Shaping a small binder against an ArsR-type protein

A tryptophan on a beta strand is the most distinctive residue of this site, which also takes in neighboring loops and helices. The target is an HTH arsR-type domain-containing protein from Actinomycetes, and the binder is a helical miniprotein of 64 residues. All structures and binding effects here are computed, not measured, and may be mistaken.

Target sequence: MSNQDGPDGGECCSPLTREPLTEDWAGDLARMFKALGDPVRLRLLSLIASHAGGEACVCDISASFDLSQPTISHHLKVLRAAGLLDCERRGTWVYYWVIPSALQQLSAVLLTEGGPAVPSPTCAETLA

Starting binder: DDITLEEFIELGEELVEKAKGGKELIPKALANLEYYYYYIKDEDDSEELREAYNYFKSEIEKYS

The predicted pose of the binder on its target:
């Protein structure tokens, strides 16, 4: 893990159990976790990530939720500002996709060392 | 990235034209119009922006 420093070309993420987070990394991670601390935003992230081709038009996103357009747009903005989503205008249409490195960073930080993950069937079953 | 009021007006006109092309495009046009509106509103919340948004929303909805 040596030889990689800084945000642009530095170390992706070390698990929390390996070393204490720096103030800057804790800030960056906290912004992402705060954005994900909402069931609607989790569902939005999942919808976009699972959409065919790995991206979804704003129209497809809006059609999948029984929420007002301003509410959906607000949630998308929060996720993008946190670095979890990106978007692109293609003509008049806007498409969103999940930033894979952001999810990889979150996964790496929360990963515990050692053998198989602790089984938690209730964890998977209680997500509702 | 940044969208100016002039660009919003151009996009709104294009979205109205998309809505004329088929009823299936109306929800798409409205969703994208609303996206552009709120994107700009955080940076430039003007009466002109609000009036343009309301105008294009009304125009698109005429084809539903």
């Amino acid at each position: 893990m040596s030889n990689q420093d800084g945000p642009d070309g530095g170390e992706c993420c070390s698990p929390l159990t390996r070393e204490p987070l720096t103030e800057d990394w804790a800030g960056d991670l906290a912004r992402m976790f705060k954005a994900l601390g909402d069931p609607v935003r989790l569902r939005l992230l999942s919808l976009i990530a699972s959409h065919a081709g790995g991206e979804a038009c704003v129209c497809d996103i809006s059609a999948s939720f029984d929420l007002s357009q301003p509410t959906i747009s607000h949630h998308l903005k929060v996720l993008r500002a946190a670095g979890l989503l990106d978007c692109e205008r293609r003509g008049t249409w806007v498409y969103y996709w999940v930033i894979p490195s952001a999810l990889q960073q979150l996964s790496a930080v929360l990963l515990t060392e050692g053998g198989p993950a602790v089984p938690s069937p209730t964890c998977a079953e209680t997500l509702a | 990235d940044d969208i100016t009021l002039e660009e919003f007006i151009e996009l709104g006109e294009e979205l109205v034209e998309k809505a004329k092309g088929g009823k299936e495009l109306i929800p798409k046009a409205l969703a994208n119009l609303e996206y552009y509106y709120y994107y700009i509103k955080d940076e430039d919340d003007s009466e002109e922006l609000r009036e343009a948004y309301n105008y294009f929303k009304s125009e698109i909805e005429k084809y539903s």

At the outset, the binder's first helix lies against the target's Arg89, Thr92 and Trp93. Its second helix runs from target Cys59 and Trp93, past Val94 and Tyr96, to Gln69, Pro70 and Lys77. Each trial mutates the parent sequence, meaning the best design so far, and is judged against it.

What happens when the first helix has leucine 11 changed to tryptophan? Predicted affinity is about the same, so the parent sequence stays. Like the leucine, the ring rests on target Arg89 and Thr92, and it also reaches Val94. Elsewhere, binder Ala29 meets Trp93, Tyr35 meets Leu76 and Glu43 pairs with Lys77, but binder Tyr36 loses its hydrogen bond to the Thr92 backbone. The gains and the loss may cancel.

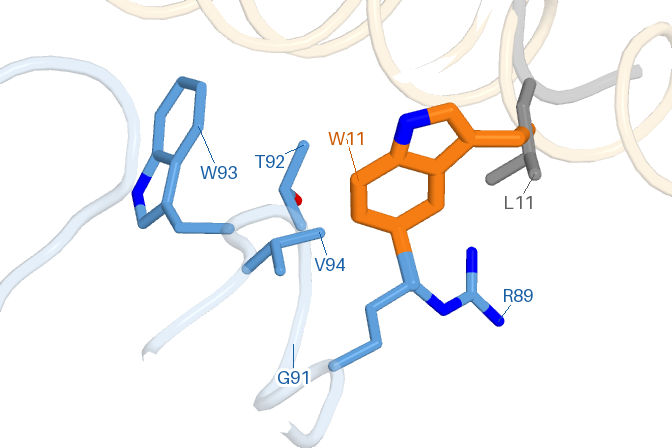
Leucine 11 to tryptophan near target Arg89, Thr92 and Val94, with the old side chain gray, the new one orange and target residues blue. These views use one predicted model apiece and draw its polar contacts as dashes; the text counts only contacts that most of the models share.

How does tyrosine 53 to phenylalanine, in the third helix, compare? Predicted affinity is essentially unchanged, and the mutation is not kept. Neither ring makes lasting contact with the target, which probably explains why removing the hydroxyl matters so little.

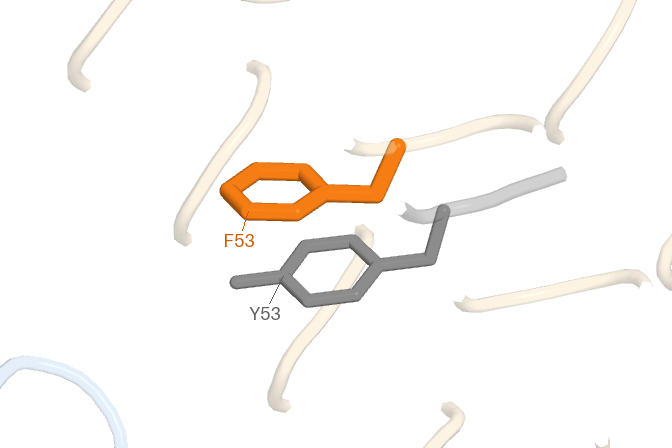
Tyrosine 53 to phenylalanine, with no target residue near enough to draw.

What about leucine 11 to threonine? This variant is a poorer predicted binder. Leucine lies against target Arg89 and Thr92, whereas the threonine variant cannot be placed reliably on the target. A short, polar side chain may cover that surface less well than leucine or tryptophan does.

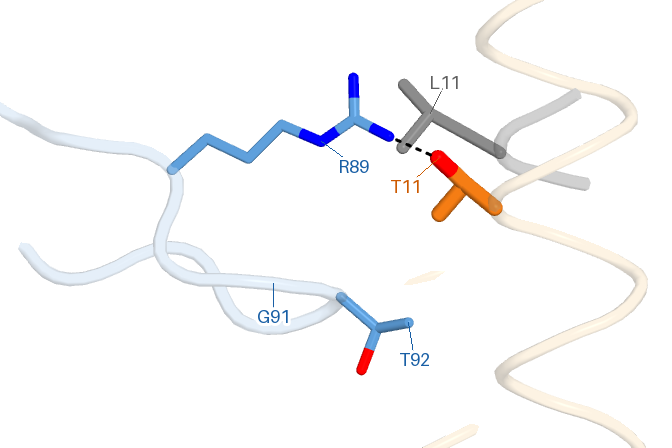
Leucine 11 to threonine beside target Arg89, Gly91 and Thr92.

What follows from tyrosine 39 to aspartate, in the second helix? Predicted affinity is much higher, and this becomes the parent sequence. The tyrosine only grazes target Arg80, and the aspartate only grazes Lys77, so direct contacts do not explain the gain. One possibility is that a negative charge suits the neighborhood of these positively charged residues.

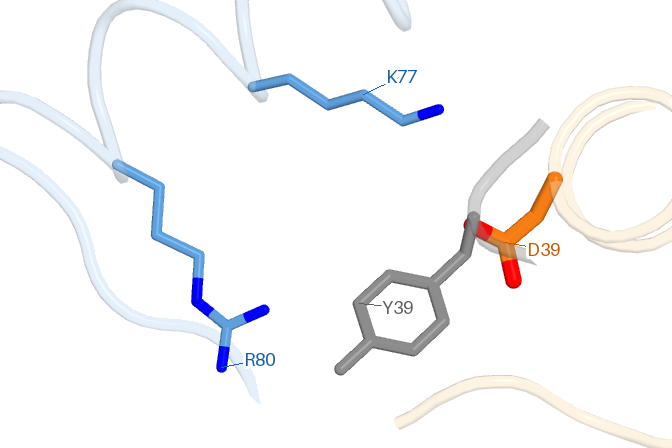
Tyrosine 39 to aspartate near target Lys77 and Arg80.

How does the binder fare with lysine 18 to methionine, in the first helix? It is a much poorer predicted binder, and lysine stays. Both side chains lie against target Trp93, but binder Leu15 loses its touch on that ring. Methionine resembles lysine's long stem without its charged tip, so the charge may matter, or the packing around the tryptophan may be easily disturbed.

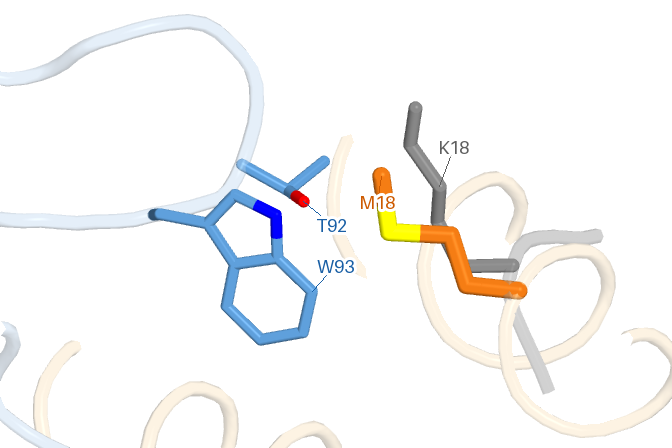
Lysine 18 to methionine beside target Thr92 and Trp93.

What does tyrosine 36 to leucine do in the second helix? Predicted affinity is far lower. The tyrosine sits against target Arg89, Thr92 and Val94 and hydrogen-bonds to the Thr92 backbone, while the leucine variant has no dependable binding position. Leucine lacks both the broad ring and the hydroxyl, and either loss could be responsible.

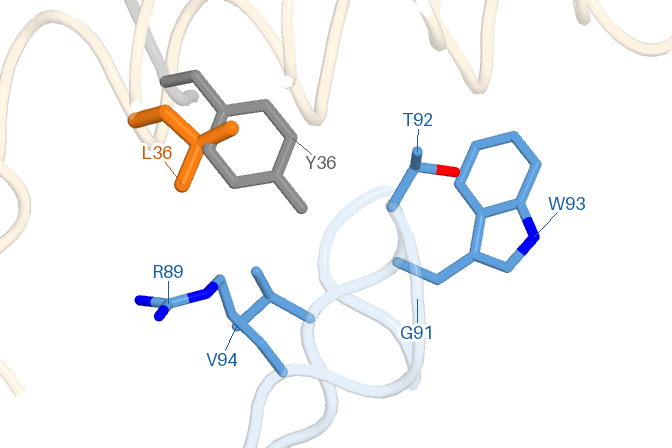
Tyrosine 36 to leucine among target Arg89, Thr92 and Val94.

And aspartate 1 to asparagine, at the binder's N-terminus? The result is a far poorer predicted binder. In the current parent sequence, Asp1 forms a salt bridge with target Arg80; with asparagine, the model of the complex becomes uncertain. The two side chains are almost the same size, which points to the negative charge as the useful feature.

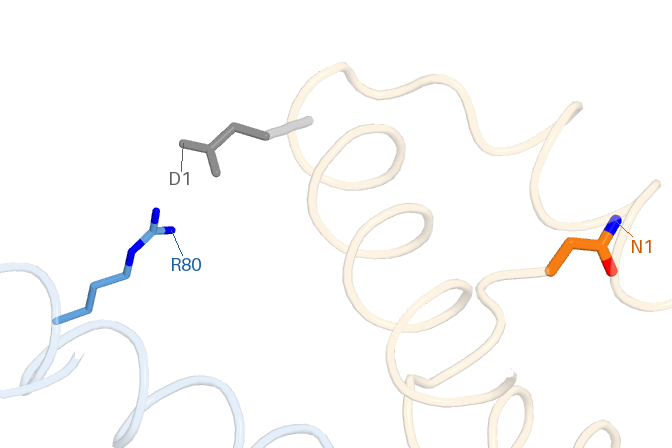
Aspartate 1 to asparagine near target Arg80, with the variant overlaid on the parent's pose.

What comes of asparagine 32 to histidine, in the second helix? Predicted affinity is much higher, and the mutation is carried forward. Asparagine touches target Trp93 and hydrogen-bonds to the Val94 backbone. Histidine does both and also packs against Val58, Cas-free surfaces aside, Cys59 and Val94. Its ring appears to fill the space more fully while keeping a polar atom for the backbone, apparently outweighing the contacts that binder Leu15 and Tyr36 give up against Thr92.

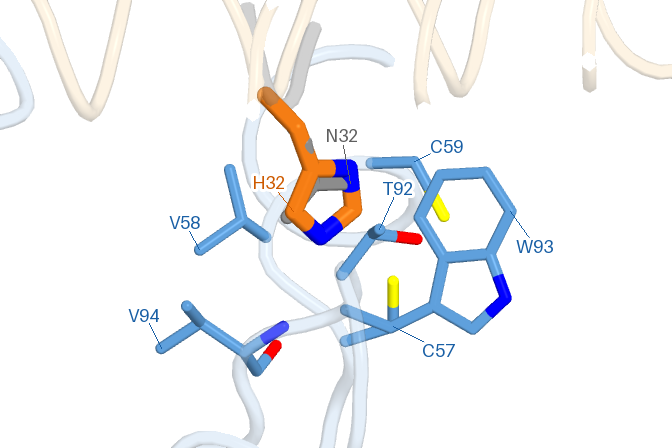
Asparagine 32 to histidine among target Val58, Cys59, Trp93 and Val94.

How do histidine 32 to serine and glutamate 34 to threonine work together? The pair makes a much poorer predicted binder. Serine still touches target Trp93 but loses Val58, Cys59 and Val94, including the backbone hydrogen bond. Threonine meets Gln69 as glutamate does, and binder Leu15 regains Thr92. The lost contacts suggest position 32 as the cause, though the mutations are not tested separately.

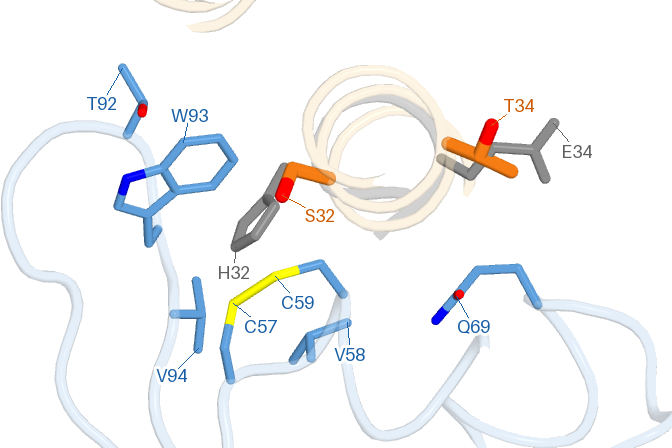
Histidine 32 to serine and glutamate 34 to threonine, with target Val58, Cys59, Gln69, Trp93 and Val94.

What about leucine 11 to glutamate with glutamate 34 to glutamine? Predicted affinity is far lower. Glu11 trades leucine's packing for a salt bridge with target Arg89 and a hydrogen bond to Thr92. Gln34 stays against Gln69, and binder Leu15 and Lys18 pick up Thr92. The new polar contacts may not repay the cost of shedding water, or the charge lost at position 34 may matter.

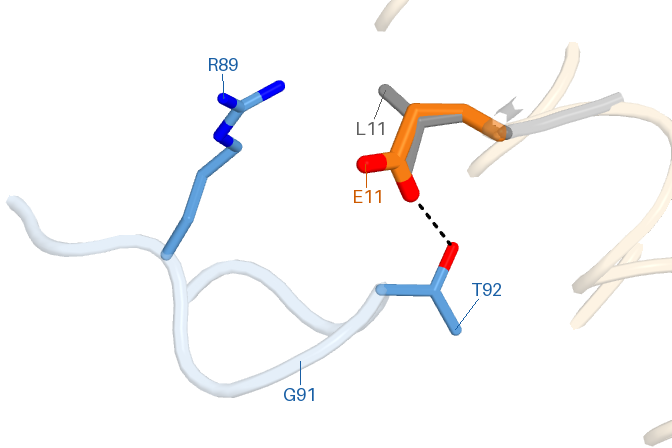
Leucine 11 to glutamate beside target Arg89 and Thr92.

What happens with leucine 15 to methionine and glutamate 34 to aspartate? This is a better predicted binder, and both mutations enter the parent sequence. In the first helix, Leu15 touches only target Trp93, while the longer, more flexible methionine spans Thr92 as well. Binder Glu14 switches from packing against Thr92 to hydrogen-bonding with it. Asp34 retains the negative charge and the contact with Gln69. A closer fit around Thr92 is plausible, but neither mutation can be credited alone.

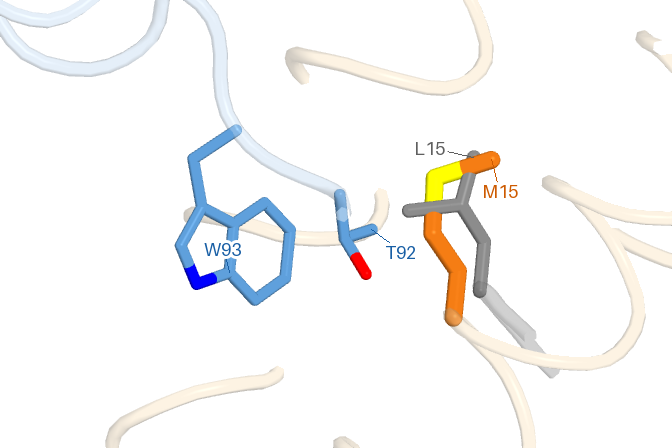
Leucine 15 to methionine beside target Thr92 and Trp93.

How does lysine 28 to arginine with histidine 32 to asparagine compare? Predicted affinity is much lower. In the second helix, arginine keeps lysine's contacts with target Cys57, Cys59 and Trp93 and adds a hydrogen bond to Tyr95. Asparagine retains Trp93 and the backbone bond but gives up the packing on Val58, Cys59 and Val94. Reversing the earlier histidine gain could account for the drop, leaving arginine's own effect unknown.

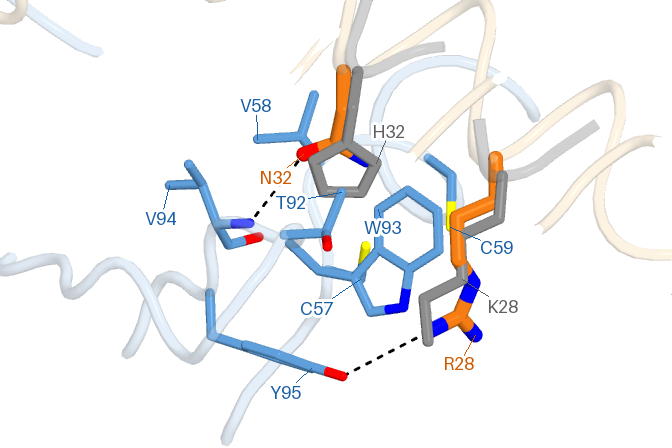
Lysine 28 to arginine and histidine 32 to asparagine, with target Cys57, Val58, Cys59, Trp93, Val94 and Tyr95.

What do aspartate 34 to glutamate and tyrosine 35 to tryptophan bring? They give a poorer predicted binder. Position 34 still meets target Gln69. Its neighbor Trp35, like the tyrosine, lies against Val58, Val94 and Tyr96 and hydrogen-bonds to Tyr96. The contact partners are unchanged and do not explain the decline, although either larger side chain might fit less comfortably.

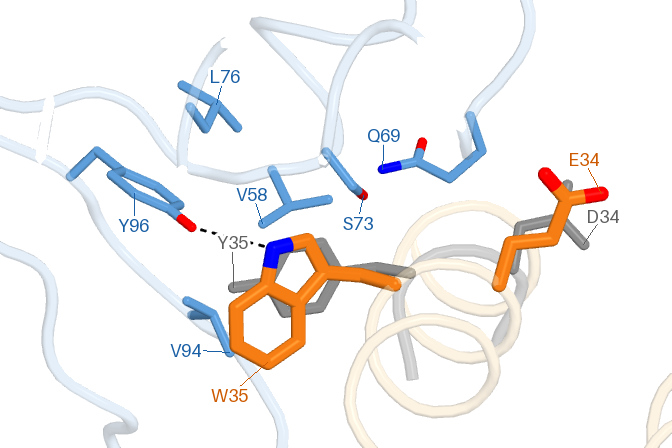
Aspartate 34 to glutamate and tyrosine 35 to tryptophan near target Val58, Gln69, Val94 and Tyr96.

What results from histidine 32 to asparagine with tyrosine 53 to phenylalanine? Predicted affinity is far lower. Asparagine again keeps the backbone bond while losing the packing on target Val58, Cys59 and Val94, though binder Leu11 picks up Thr92. Position 53 remains away from the target, and its mutation was neutral earlier, so the missing histidine ring is the likely cause.

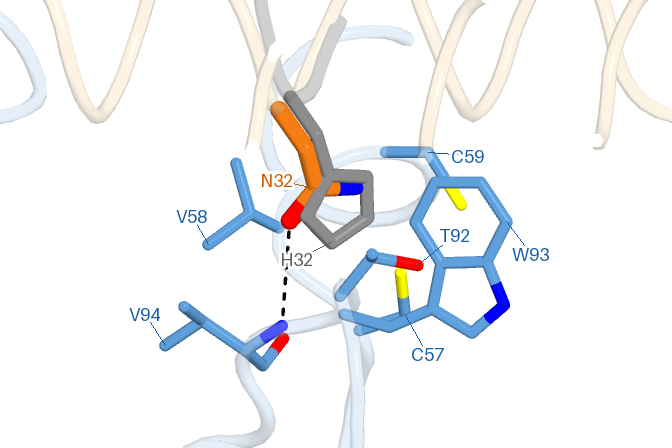
Histidine 32 to asparagine among target Val58, Cys59, Trp93 and Val94.

How does leucine 11 to tryptophan fare in the current parent sequence? Here it makes a much poorer predicted binder. Either side chain touches only target Arg89, but with tryptophan present, binder Tyr36 loses its contact with that arginine. The ring may now compete with Tyr36 for room. A mutation that is neutral in one sequence can be costly once other positions have changed.

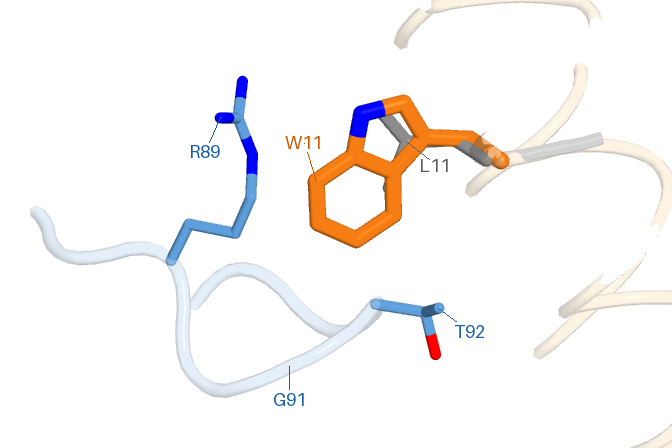
Leucine 11 to tryptophan beside target Arg89, Gly91 and Thr92.

And glutamate 14 to glutamine with tyrosine 35 to histidine? Predicted affinity is lower. Gln14 preserves the hydrogen bond to target Thr92. His35 still rests on Val58, Val94 and Tyr96 but no longer hydrogen-bonds to Tyr96. The shorter ring may not reach far enough, although removing the charge at position 14 could also contribute.

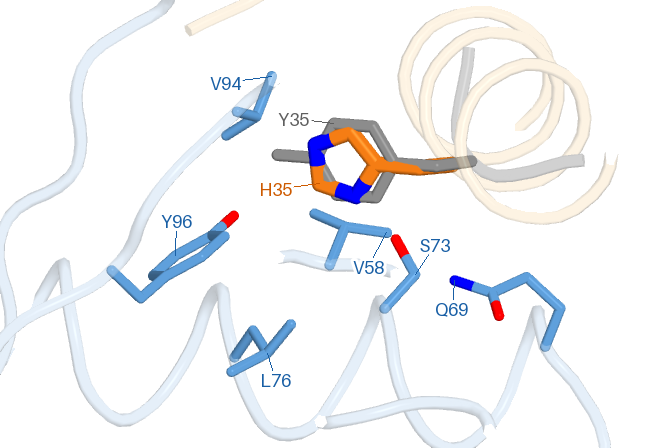
Tyrosine 35 to histidine near target Val58, Val94 and Tyr96.

What is the effect of tyrosine 35 to isoleucine and tyrosine 36 to arginine? The variant is a far poorer predicted binder, with no trustworthy placement on the target. In the parent sequence, these tyrosines cover target Val58, Arg89, Val94 and Tyr96 and hydrogen-bond to Tyr96 and the Thr92 backbone. Losing both rings probably removes much of that support, and the new arginine could also repel Arg89.

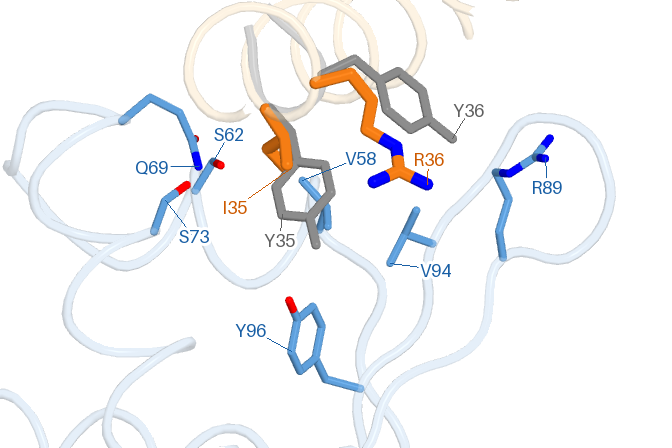
Tyrosine 35 to isoleucine and tyrosine 36 to arginine near target Val58, Arg89, Val94 and Tyr96, overlaid on the parent's pose.

What about lysine 18 to phenylalanine with aspartate 42 to phenylalanine? Predicted affinity is much lower, and the binder's position is left in doubt. Lys18 lies on target Trp93, and Asp42, in the second helix, forms a salt bridge with Lys77. Phenylalanine cannot supply either charge. The result fits the earlier setback with methionine at position 18, but either mutation could be responsible.

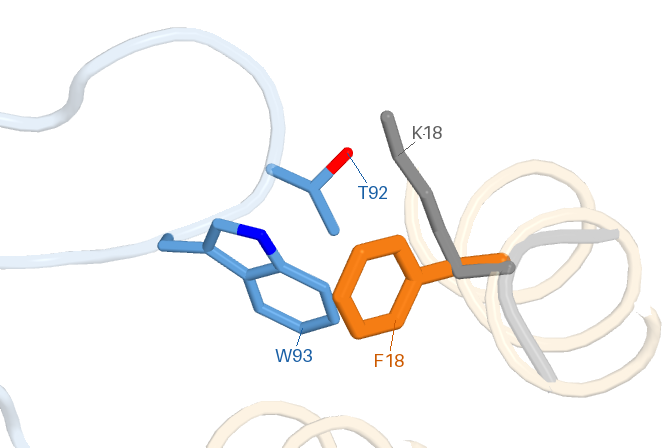
Lysine 18 to phenylalanine near target Thr92 and Trp93, overlaid on the parent's pose.

How do leucine 11 to glutamine and lysine 28 to leucine turn out? Together they make a much poorer predicted binder, for which no convincing complex emerges. Leu11 rests on target Arg89, and Lys28 stretches along Cys57, Cys59 and Trp93. Glutamine puts a polar group at the first site, while leucine shortens and neutralizes the second; their separate effects are unknown.

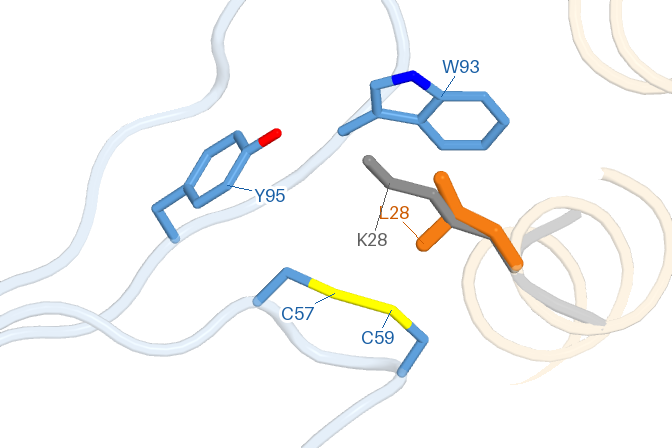
Lysine 28 to leucine near target Cys57, Cys59 and Trp93, overlaid on the parent's pose.

The best design overall carries leucine 15 to methionine, asparagine 32 to histidine, glutamate 34 to aspartate and tyrosine 39 to aspartate. It is a far better predicted binder than the start, and its interface is modelled with confidence.

Final binder: DDITLEEFIELGEEMVEKAKGGKELIPKALAHLDYYYYDIKDEDDSEELREAYNYFKSEIEKYS

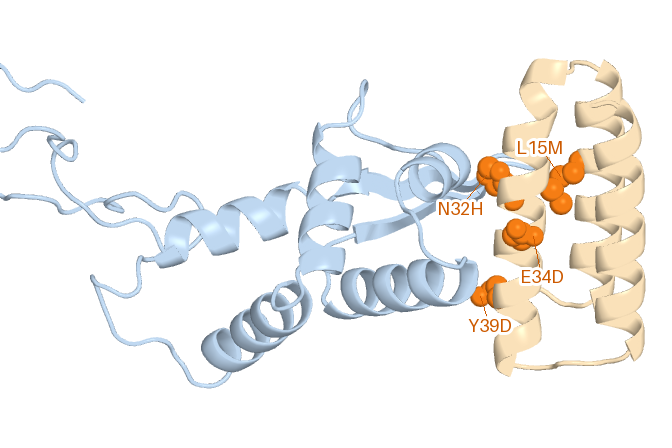
The whole final complex, with the target pale blue, the binder pale orange and side chains that differ from the start as orange spheres.

The predictions favor a binder that surrounds target Trp93 and covers the adjoining Val58, Cys59 and Val94. Histidine at binder position 32 has the strongest support, combining ring packing with a backbone hydrogen bond. Tyrosines at 35 and 36 likewise offer both a flat surface and a polar tip. Around Trp93, the preferred side chains are long and flexible: lysine at 18 and, on evidence from paired mutations, methionine at 15 and lysine at 28. Leucine suits position 11 beside Arg89.

Near target Lys77 and Arg80, the predictions favor negative charge, with aspartates at binder positions 1 and 39 and, less certainly, 42. Aspartate at 34, facing Gln69, is supported only in combination. They argue against smaller residues at 32, nonaromatic ones at 36, polar or bulky ones at 11, and removing the charge at 1 or 18. An added hydrogen bond or salt bridge does not ensure higher predicted affinity when packing is lost along with it.